Side-chain replacements in a nanobody directed at Fe2+ transport system protein A

The surface covered by the nanobody on Fe2+ transport system protein A, from Rhodospirillales, comprised part of a helix, short stretches of strand and the adjoining loops. All structures and binding outcomes described here were computed, and none came from an experiment.

Target sequence: MIDDCNDCCGDTKNDKTLADLKAGEQSTIICISGDDSLKRRLSSMGVVKGTQISLDRKAPLGDPRAYELMGYKLSLRQAEAKQIVIEG

Starting nanobody sequence: QVQLQESGGGLVQAGGSLRLSCAASGRTFSIETMGWFRQAPGKEREFVAAVNLRNGKTYNADSVKGRFTISRDNAKNTVSLQMNSLKPEDTAVYYCAAIVYDEETGEYEAYWGQGTQVTVSS

Backbone model:
Amino acid sequence: MIDDCNDCCGDTKNDKTLADLKAGEQSTIICISGDDSLKRRLSSMGVVKGTQISLDRKAPLGDPRAYELMGYKLSLRQAEAKQIVIEG
Amino acid sequence: QVQLQESGGGLVQAGGSLRLSCAASGRTFSIETMGWFRQAPGKEREFVAAVNLRNGKTYNADSVKGRFTISRDNAKNTVSLQMNSLKPEDTAVYYCAAIVYDEETGEYEAYWGQGTQVTVSS
Repeated sequence: MIDDCNDCCGDTKNDKTLADLKAGEQSTIICISGDDSLKRRLSSMGVVKGTQISLDRKAPLGDPRAYELMGYKLSLRQAEAKQIVIEG
Repeated sequence: QVQLQESGGGLVQAGGSLRLSCAASGRTFSIETMGWFRQAPGKEREFVAAVNLRNGKTYNADSVKGRFTISRDNAKNTVSLQMNSLKPEDTAVYYCAAIVYDEETGEYEAYWGQGTQVTVSS
């Protein structure tokens, strides 16, 4: 597997993703590992490198889950959240 | 629908300052958050700063924290980005964005300006 892939965020074994975020926890987006369609959709909503994002303290467990960024809420399916790499 | 007009970009020496402005027009009552993103040549767009218009809370990317300050003028539907202690690494096209809630779909949609160039020479 090539480590210089332009769209790769590295090995997910060691990477924390948005799907790993616990209620009330905040982190910063490092990159998005999904296809171009997902990247465009997320970018259009401000989900890009450097964005601070948290899981609402009152968010119920389940799918989709409500995240908070820049003062507004965004529901993401966990399949999408798994493709959003965050700081660890 | 929301329209955004950026201004204030230009060429500046490292260590200098620049102030960007973004004016929103159209259905501005629906805007939840306004902010700034940037894209350097050959790189993906990244977050810079934002302010939530409902509660006034500001957000800054770690790379600009302490150097950039976002502020708003509610009377003019304008946000500004004061950029101090500029570095060559800050060179990019800066885009204003407005995050608008669509009550019919229950989803947020971003509106983008056309961008303003900031160039920081060493």

Residues were numbered sequentially along each chain, without an antibody numbering scheme. Each trial modified the best design so far, termed the parent sequence, and was compared with it.

The first trial made the replacements Y108R/A110V in the binder's CDR3, where Y108 lay against target Y72 and A110 grazed S44 and M45. The variant was predicted to associate less readily than the parent sequence. R108 reached target Y72 and K73, and V110 met M45, while binder Y59 lost its packing with G71. Placing arginine beside a lysine may have been unfavourable, but neither replacement was tested alone.

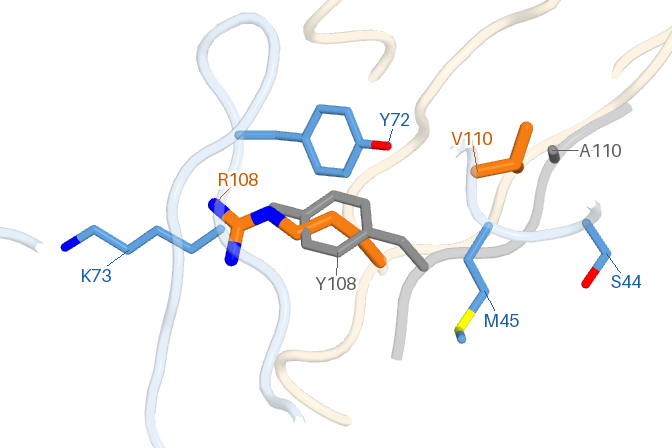
Y108R/A110V near target S44, M45, Y72 and K73, with old side chains gray, new ones orange and target residues blue. The close-ups each come from a single predicted structure, whose polar contacts are dashed; some don't hold up in repeat predictions, and the text doesn't count them.

Y108I exchanged the same ring beside target Y72 for a branched aliphatic group. In the model, this variant engaged the target about as strongly as the parent sequence, which was retained. I108 touched M45, Y72 and L74, so broader hydrophobic contact may have offset the loss of the ring.

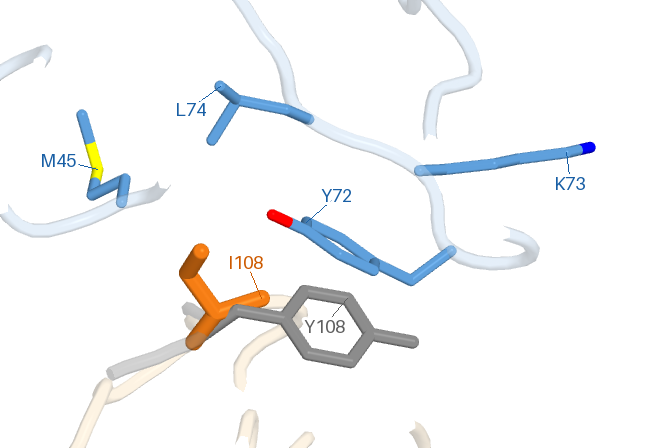
Y108I with target M45, Y72, K73 and L74.

E103Y/Y108H again replaced the tyrosine facing target Y72, along with a CDR3 glutamate that had no stable contact. Predicted binding was stronger, and the variant became the parent sequence. H108 stayed against Y72 and added a hydrogen bond to the K73 backbone, whereas Y103 made no lasting contact. The histidine was thus the likelier contributor, although the pair was not separated.

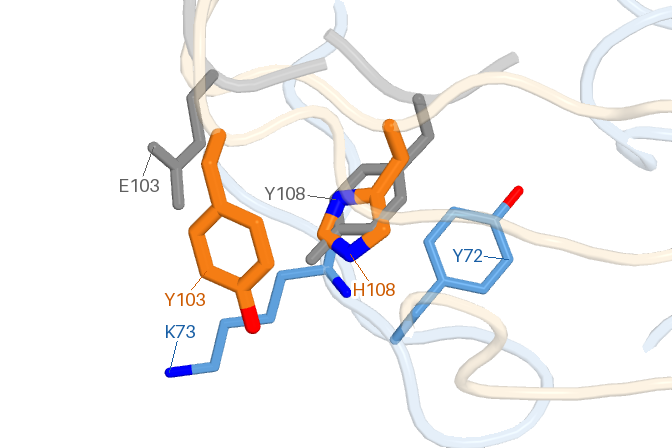
E103Y/Y108H with target Y72 and K73.

I99W/A110N altered two CDR3 residues, of which I99 rested on target Y72 and A110 brushed S44. The pair was expected to lower affinity greatly. W99 touched both M70 and Y72, and N110 hydrogen-bonded to the S44 backbone. These added contacts did not explain the loss; excess bulk or the cost of burying an amide might have been responsible.

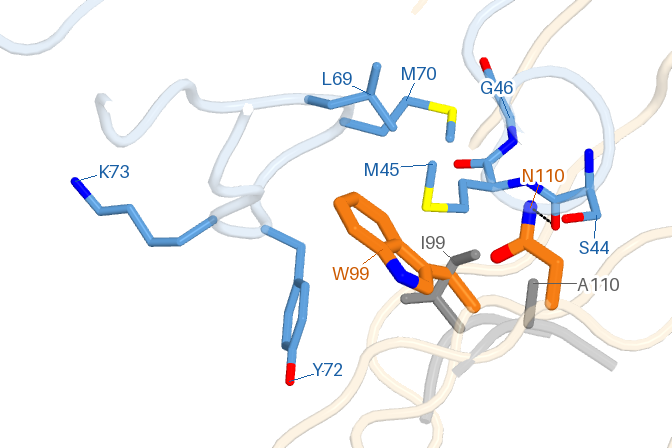
I99W/A110N with target S44, M45, G46, M70 and Y72 among the residues drawn.

Y59V shortened a CDR2 residue that lay against target M70 and hydrogen-bonded to the G71 backbone. With this replacement, modelled binding was sharply reduced. V59 only skimmed Q52, apparently being too short to reach either former partner.

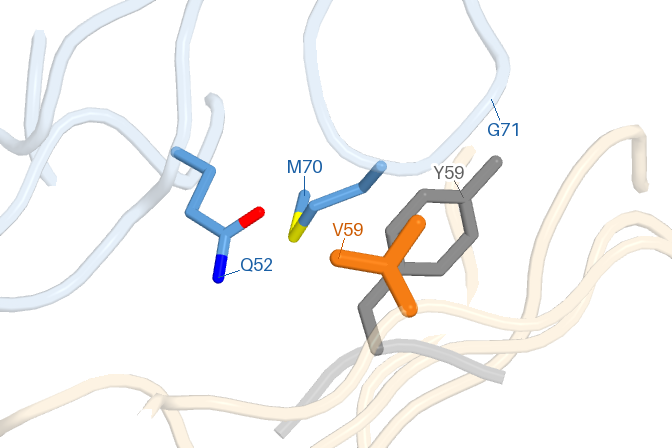
Y59V with target Q52, M70 and G71.

Y59M put a longer, flexible chain in place of that tyrosine at target M70 and G71. The variant was predicted to associate far less readily than the parent sequence. M59 preserved the M70 contact but not the hydrogen bond, and binder W112 lost its bond to the S44 backbone. Hydrophobic contact with M70 alone seemed insufficient.

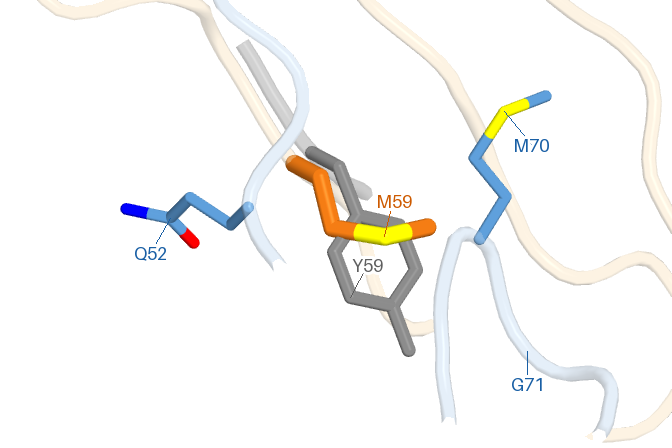
Y59M with target Q52, M70 and G71.

A50G removed the CDR2 methyl group that touched target M70. The modelled variant engaged the target much less strongly. G50 of the binder made no stable contact, and W112 parted from target S44, although A110 gained a backbone hydrogen bond there. The methyl probably filled a small space beside M70, and glycine may also have loosened the backbone.

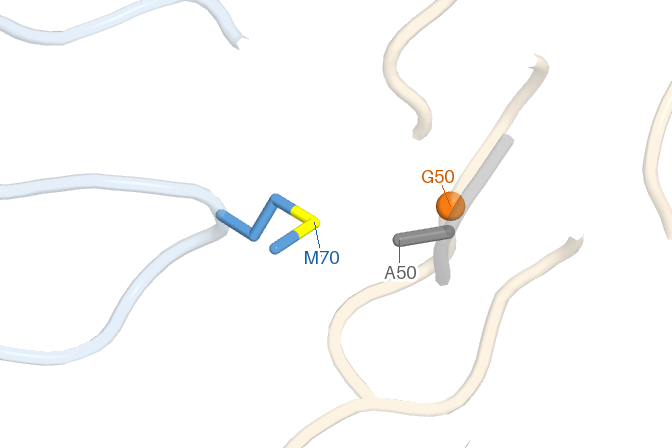
A50G with target M70.

T33S/Y59H changed CDR1 residue T33, which touched target M70 and hydrogen-bonded to its backbone, together with the tyrosine at M70 and G71. Computed binding was far weaker. S33 kept the hydrogen bond but lost the packing, while H59 kept the M70 contact but lost the bond to G71. Either loss could have mattered, and new contacts from binder N52 and I99 evidently did not compensate.

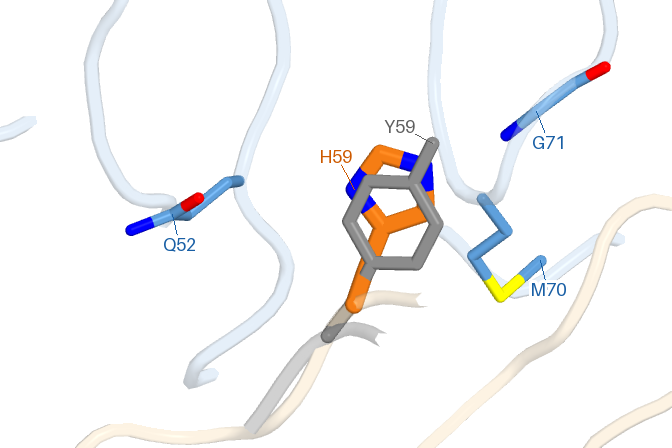
Y59H, one of the paired replacements, with target Q52, M70 and G71.

A50L enlarged the alanine adjoining target M70. It was expected to lower affinity severely. No reliable bound arrangement emerged, so contacts could not be assigned. Together with A50G, this suggested a space suited to a methyl group and too tight for leucine.

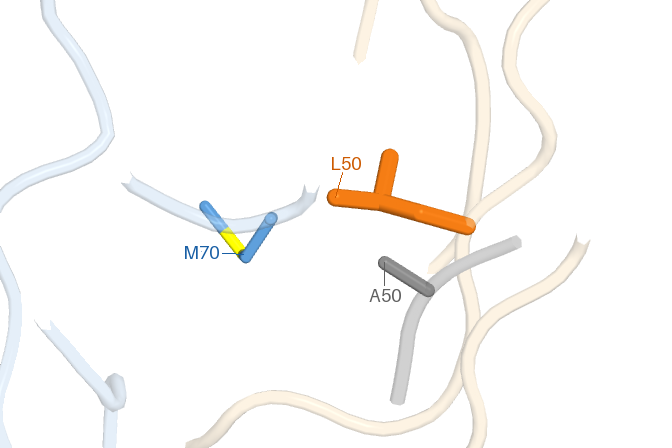
A50L with target M70.

H108N replaced the histidine that met target Y72 and the K73 backbone. With asparagine there, predicted binding was greatly reduced. N108 nevertheless kept both interactions, so the contacts gave no explanation. Since isoleucine had matched tyrosine earlier, the position may have needed a ring or a hydrophobic surface more than the hydrogen bond itself.

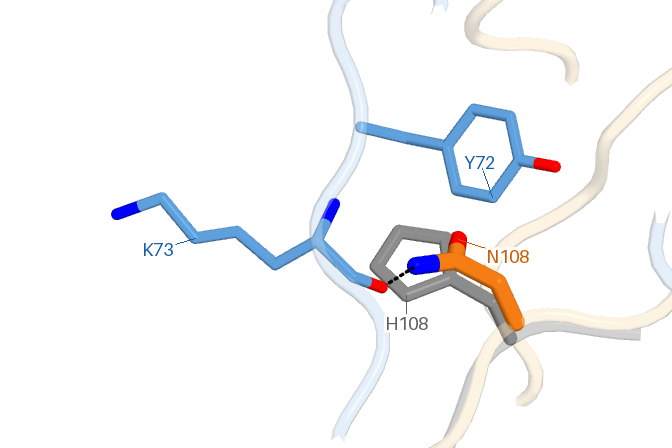
H108N with target Y72 and K73.

Y59F/I99V removed the hydroxyl from the tyrosine at target M70 and G71 and trimmed the isoleucine on Y72. The variant was predicted to associate about as readily as the parent sequence, which remained in place. F59 lay against M70 and G71 without the hydrogen bond, and V99 still touched Y72. The six-membered ring therefore seemed more important than the hydroxyl, unless V99 masked a loss.

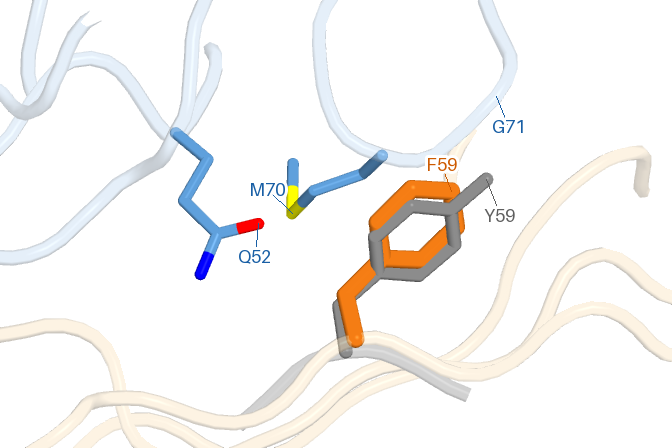
Y59F, one of the paired replacements, with target Q52, M70 and G71.

Y59A cut the side chain facing target M70 and G71 back to a methyl group. In the calculation, the variant engaged the target far less strongly. Its position on the target could not be established with confidence, consistent with the ring helping to seat the binder.

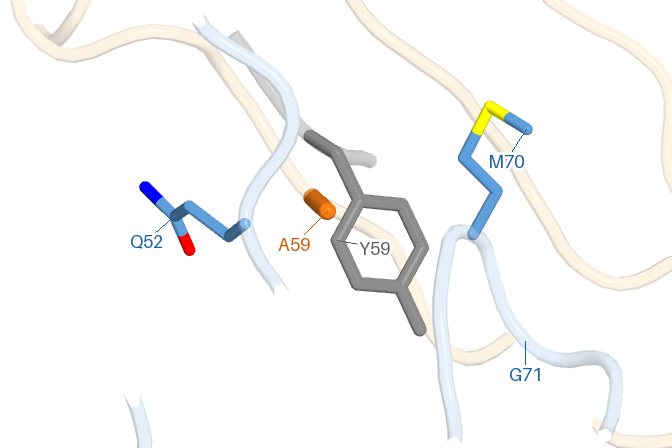
Y59A with target Q52, M70 and G71.

E32Y replaced a CDR1 glutamate that only lightly touched target G71 and Y72. Predicted binding was much weaker than that of the parent sequence. Y32 found no steady partner, and the hydrogen bond from binder W112 to S44 disappeared, although Y59 and A110 gained contacts. These shifts did not clearly account for so large a loss.

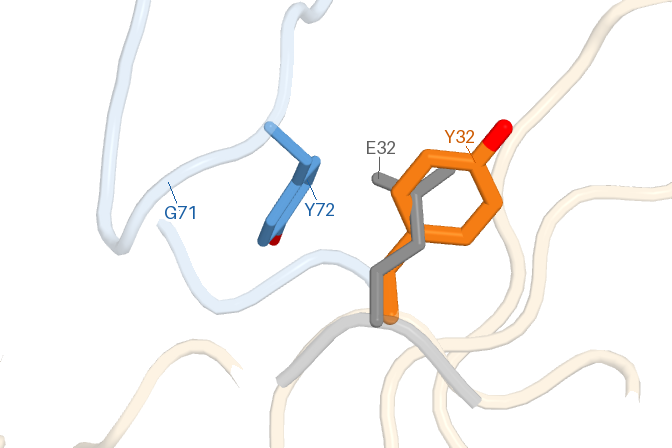
E32Y with target G71 and Y72.

I99F introduced an aromatic ring where the CDR3 isoleucine met target Y72. It was expected to raise affinity and was carried into the parent sequence. F99 contacted M45, G46, M70 and Y72, and binder Y59 regained its packing with G71. The phenyl ring probably filled a hydrophobic hollow that isoleucine had only partly occupied.

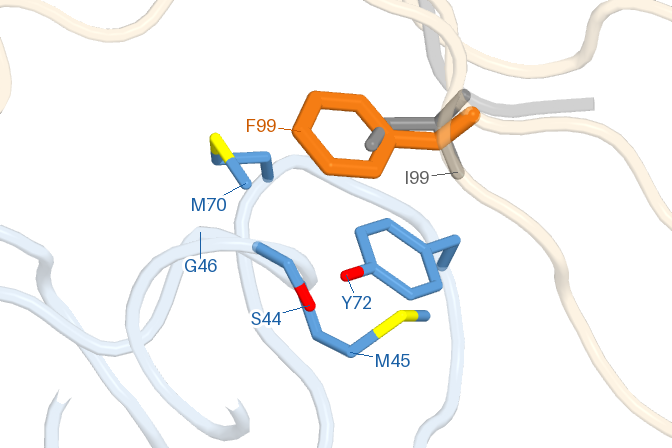
I99F with target S44, M45, G46, M70 and Y72.

N52K exchanged a CDR2 asparagine that hydrogen-bonded to the backbone of target G71. Binding was predicted to be roughly maintained, and the replacement was not adopted. K52 kept the bond and also lay against G71, suggesting that either hydrogen-bond donor could serve.

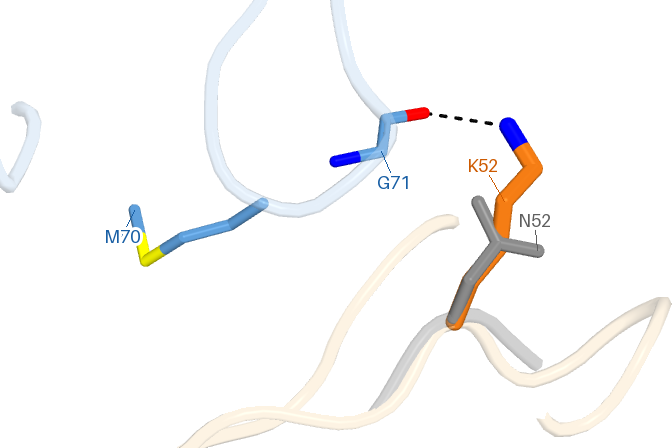
N52K with target M70 and G71.

A110P replaced the CDR3 alanine that grazed target S44 and M45. The variant was predicted to associate more readily and became the parent sequence. P110 sat closely against both residues, and binder E32 came into fuller contact with Y72. Proline probably supplied a compact nonpolar surface and may also have stiffened the loop.

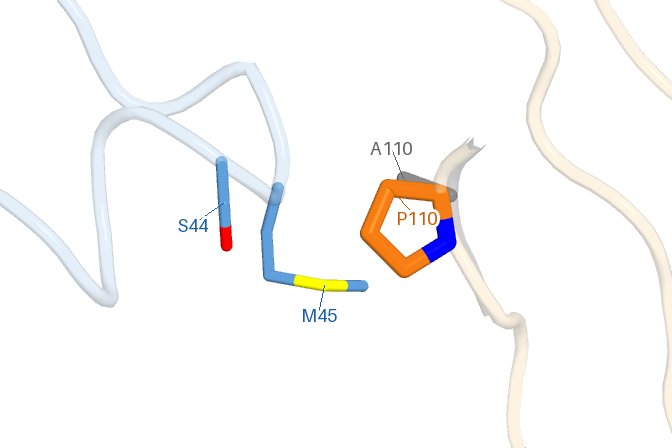
A110P with target S44 and M45.

The best design overall thus carried I99F/E103Y/Y108H/A110P. Its predicted binding was far stronger than that of the starting nanobody, and its interface was modelled with confidence.

Final nanobody sequence: QVQLQESGGGLVQAGGSLRLSCAASGRTFSIETMGWFRQAPGKEREFVAAVNLRNGKTYNADSVKGRFTISRDNAKNTVSLQMNSLKPEDTAVYYCAAFVYDYETGEHEPYWGQGTQVTVSS

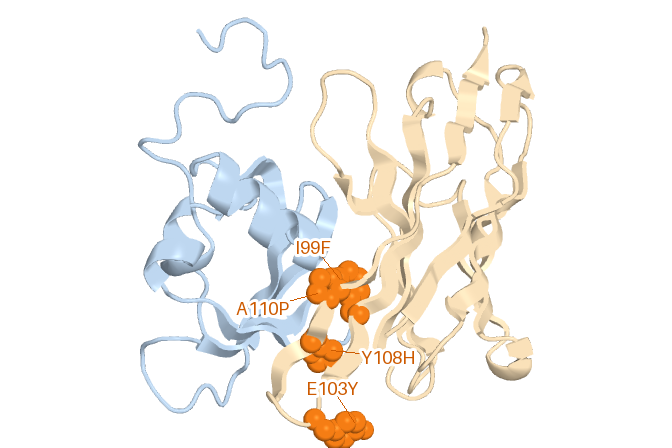
The whole final complex, with the target pale blue, the binder pale orange and side chains that differ from the start as orange spheres.

Taken together, the predictions favoured a close, largely nonpolar fit around target M70, Y72 and M45, edged by hydrogen bonds to the target backbone. Around M70 and G71, they favoured alanine at binder position 50, tyrosine or possibly phenylalanine at 59, and a donor such as asparagine or lysine at 52, with T33 retained. Towards Y72, M45 and S44, they favoured phenylalanine at 99, histidine at 108 (introduced alongside Y103) and proline at 110. Binder framework residues F37, F47 and W112, and the salt bridge from E44 to target K39, also supported the modelled interface but were never varied. The predictions argued against glycine or leucine at 50, non-aromatic residues at 59, asparagine at 108 and tyrosine at 32. R108, V110, W99, N110, S33 and H59 appeared only in unfavourable pairs, so they warranted caution without being individually ruled out.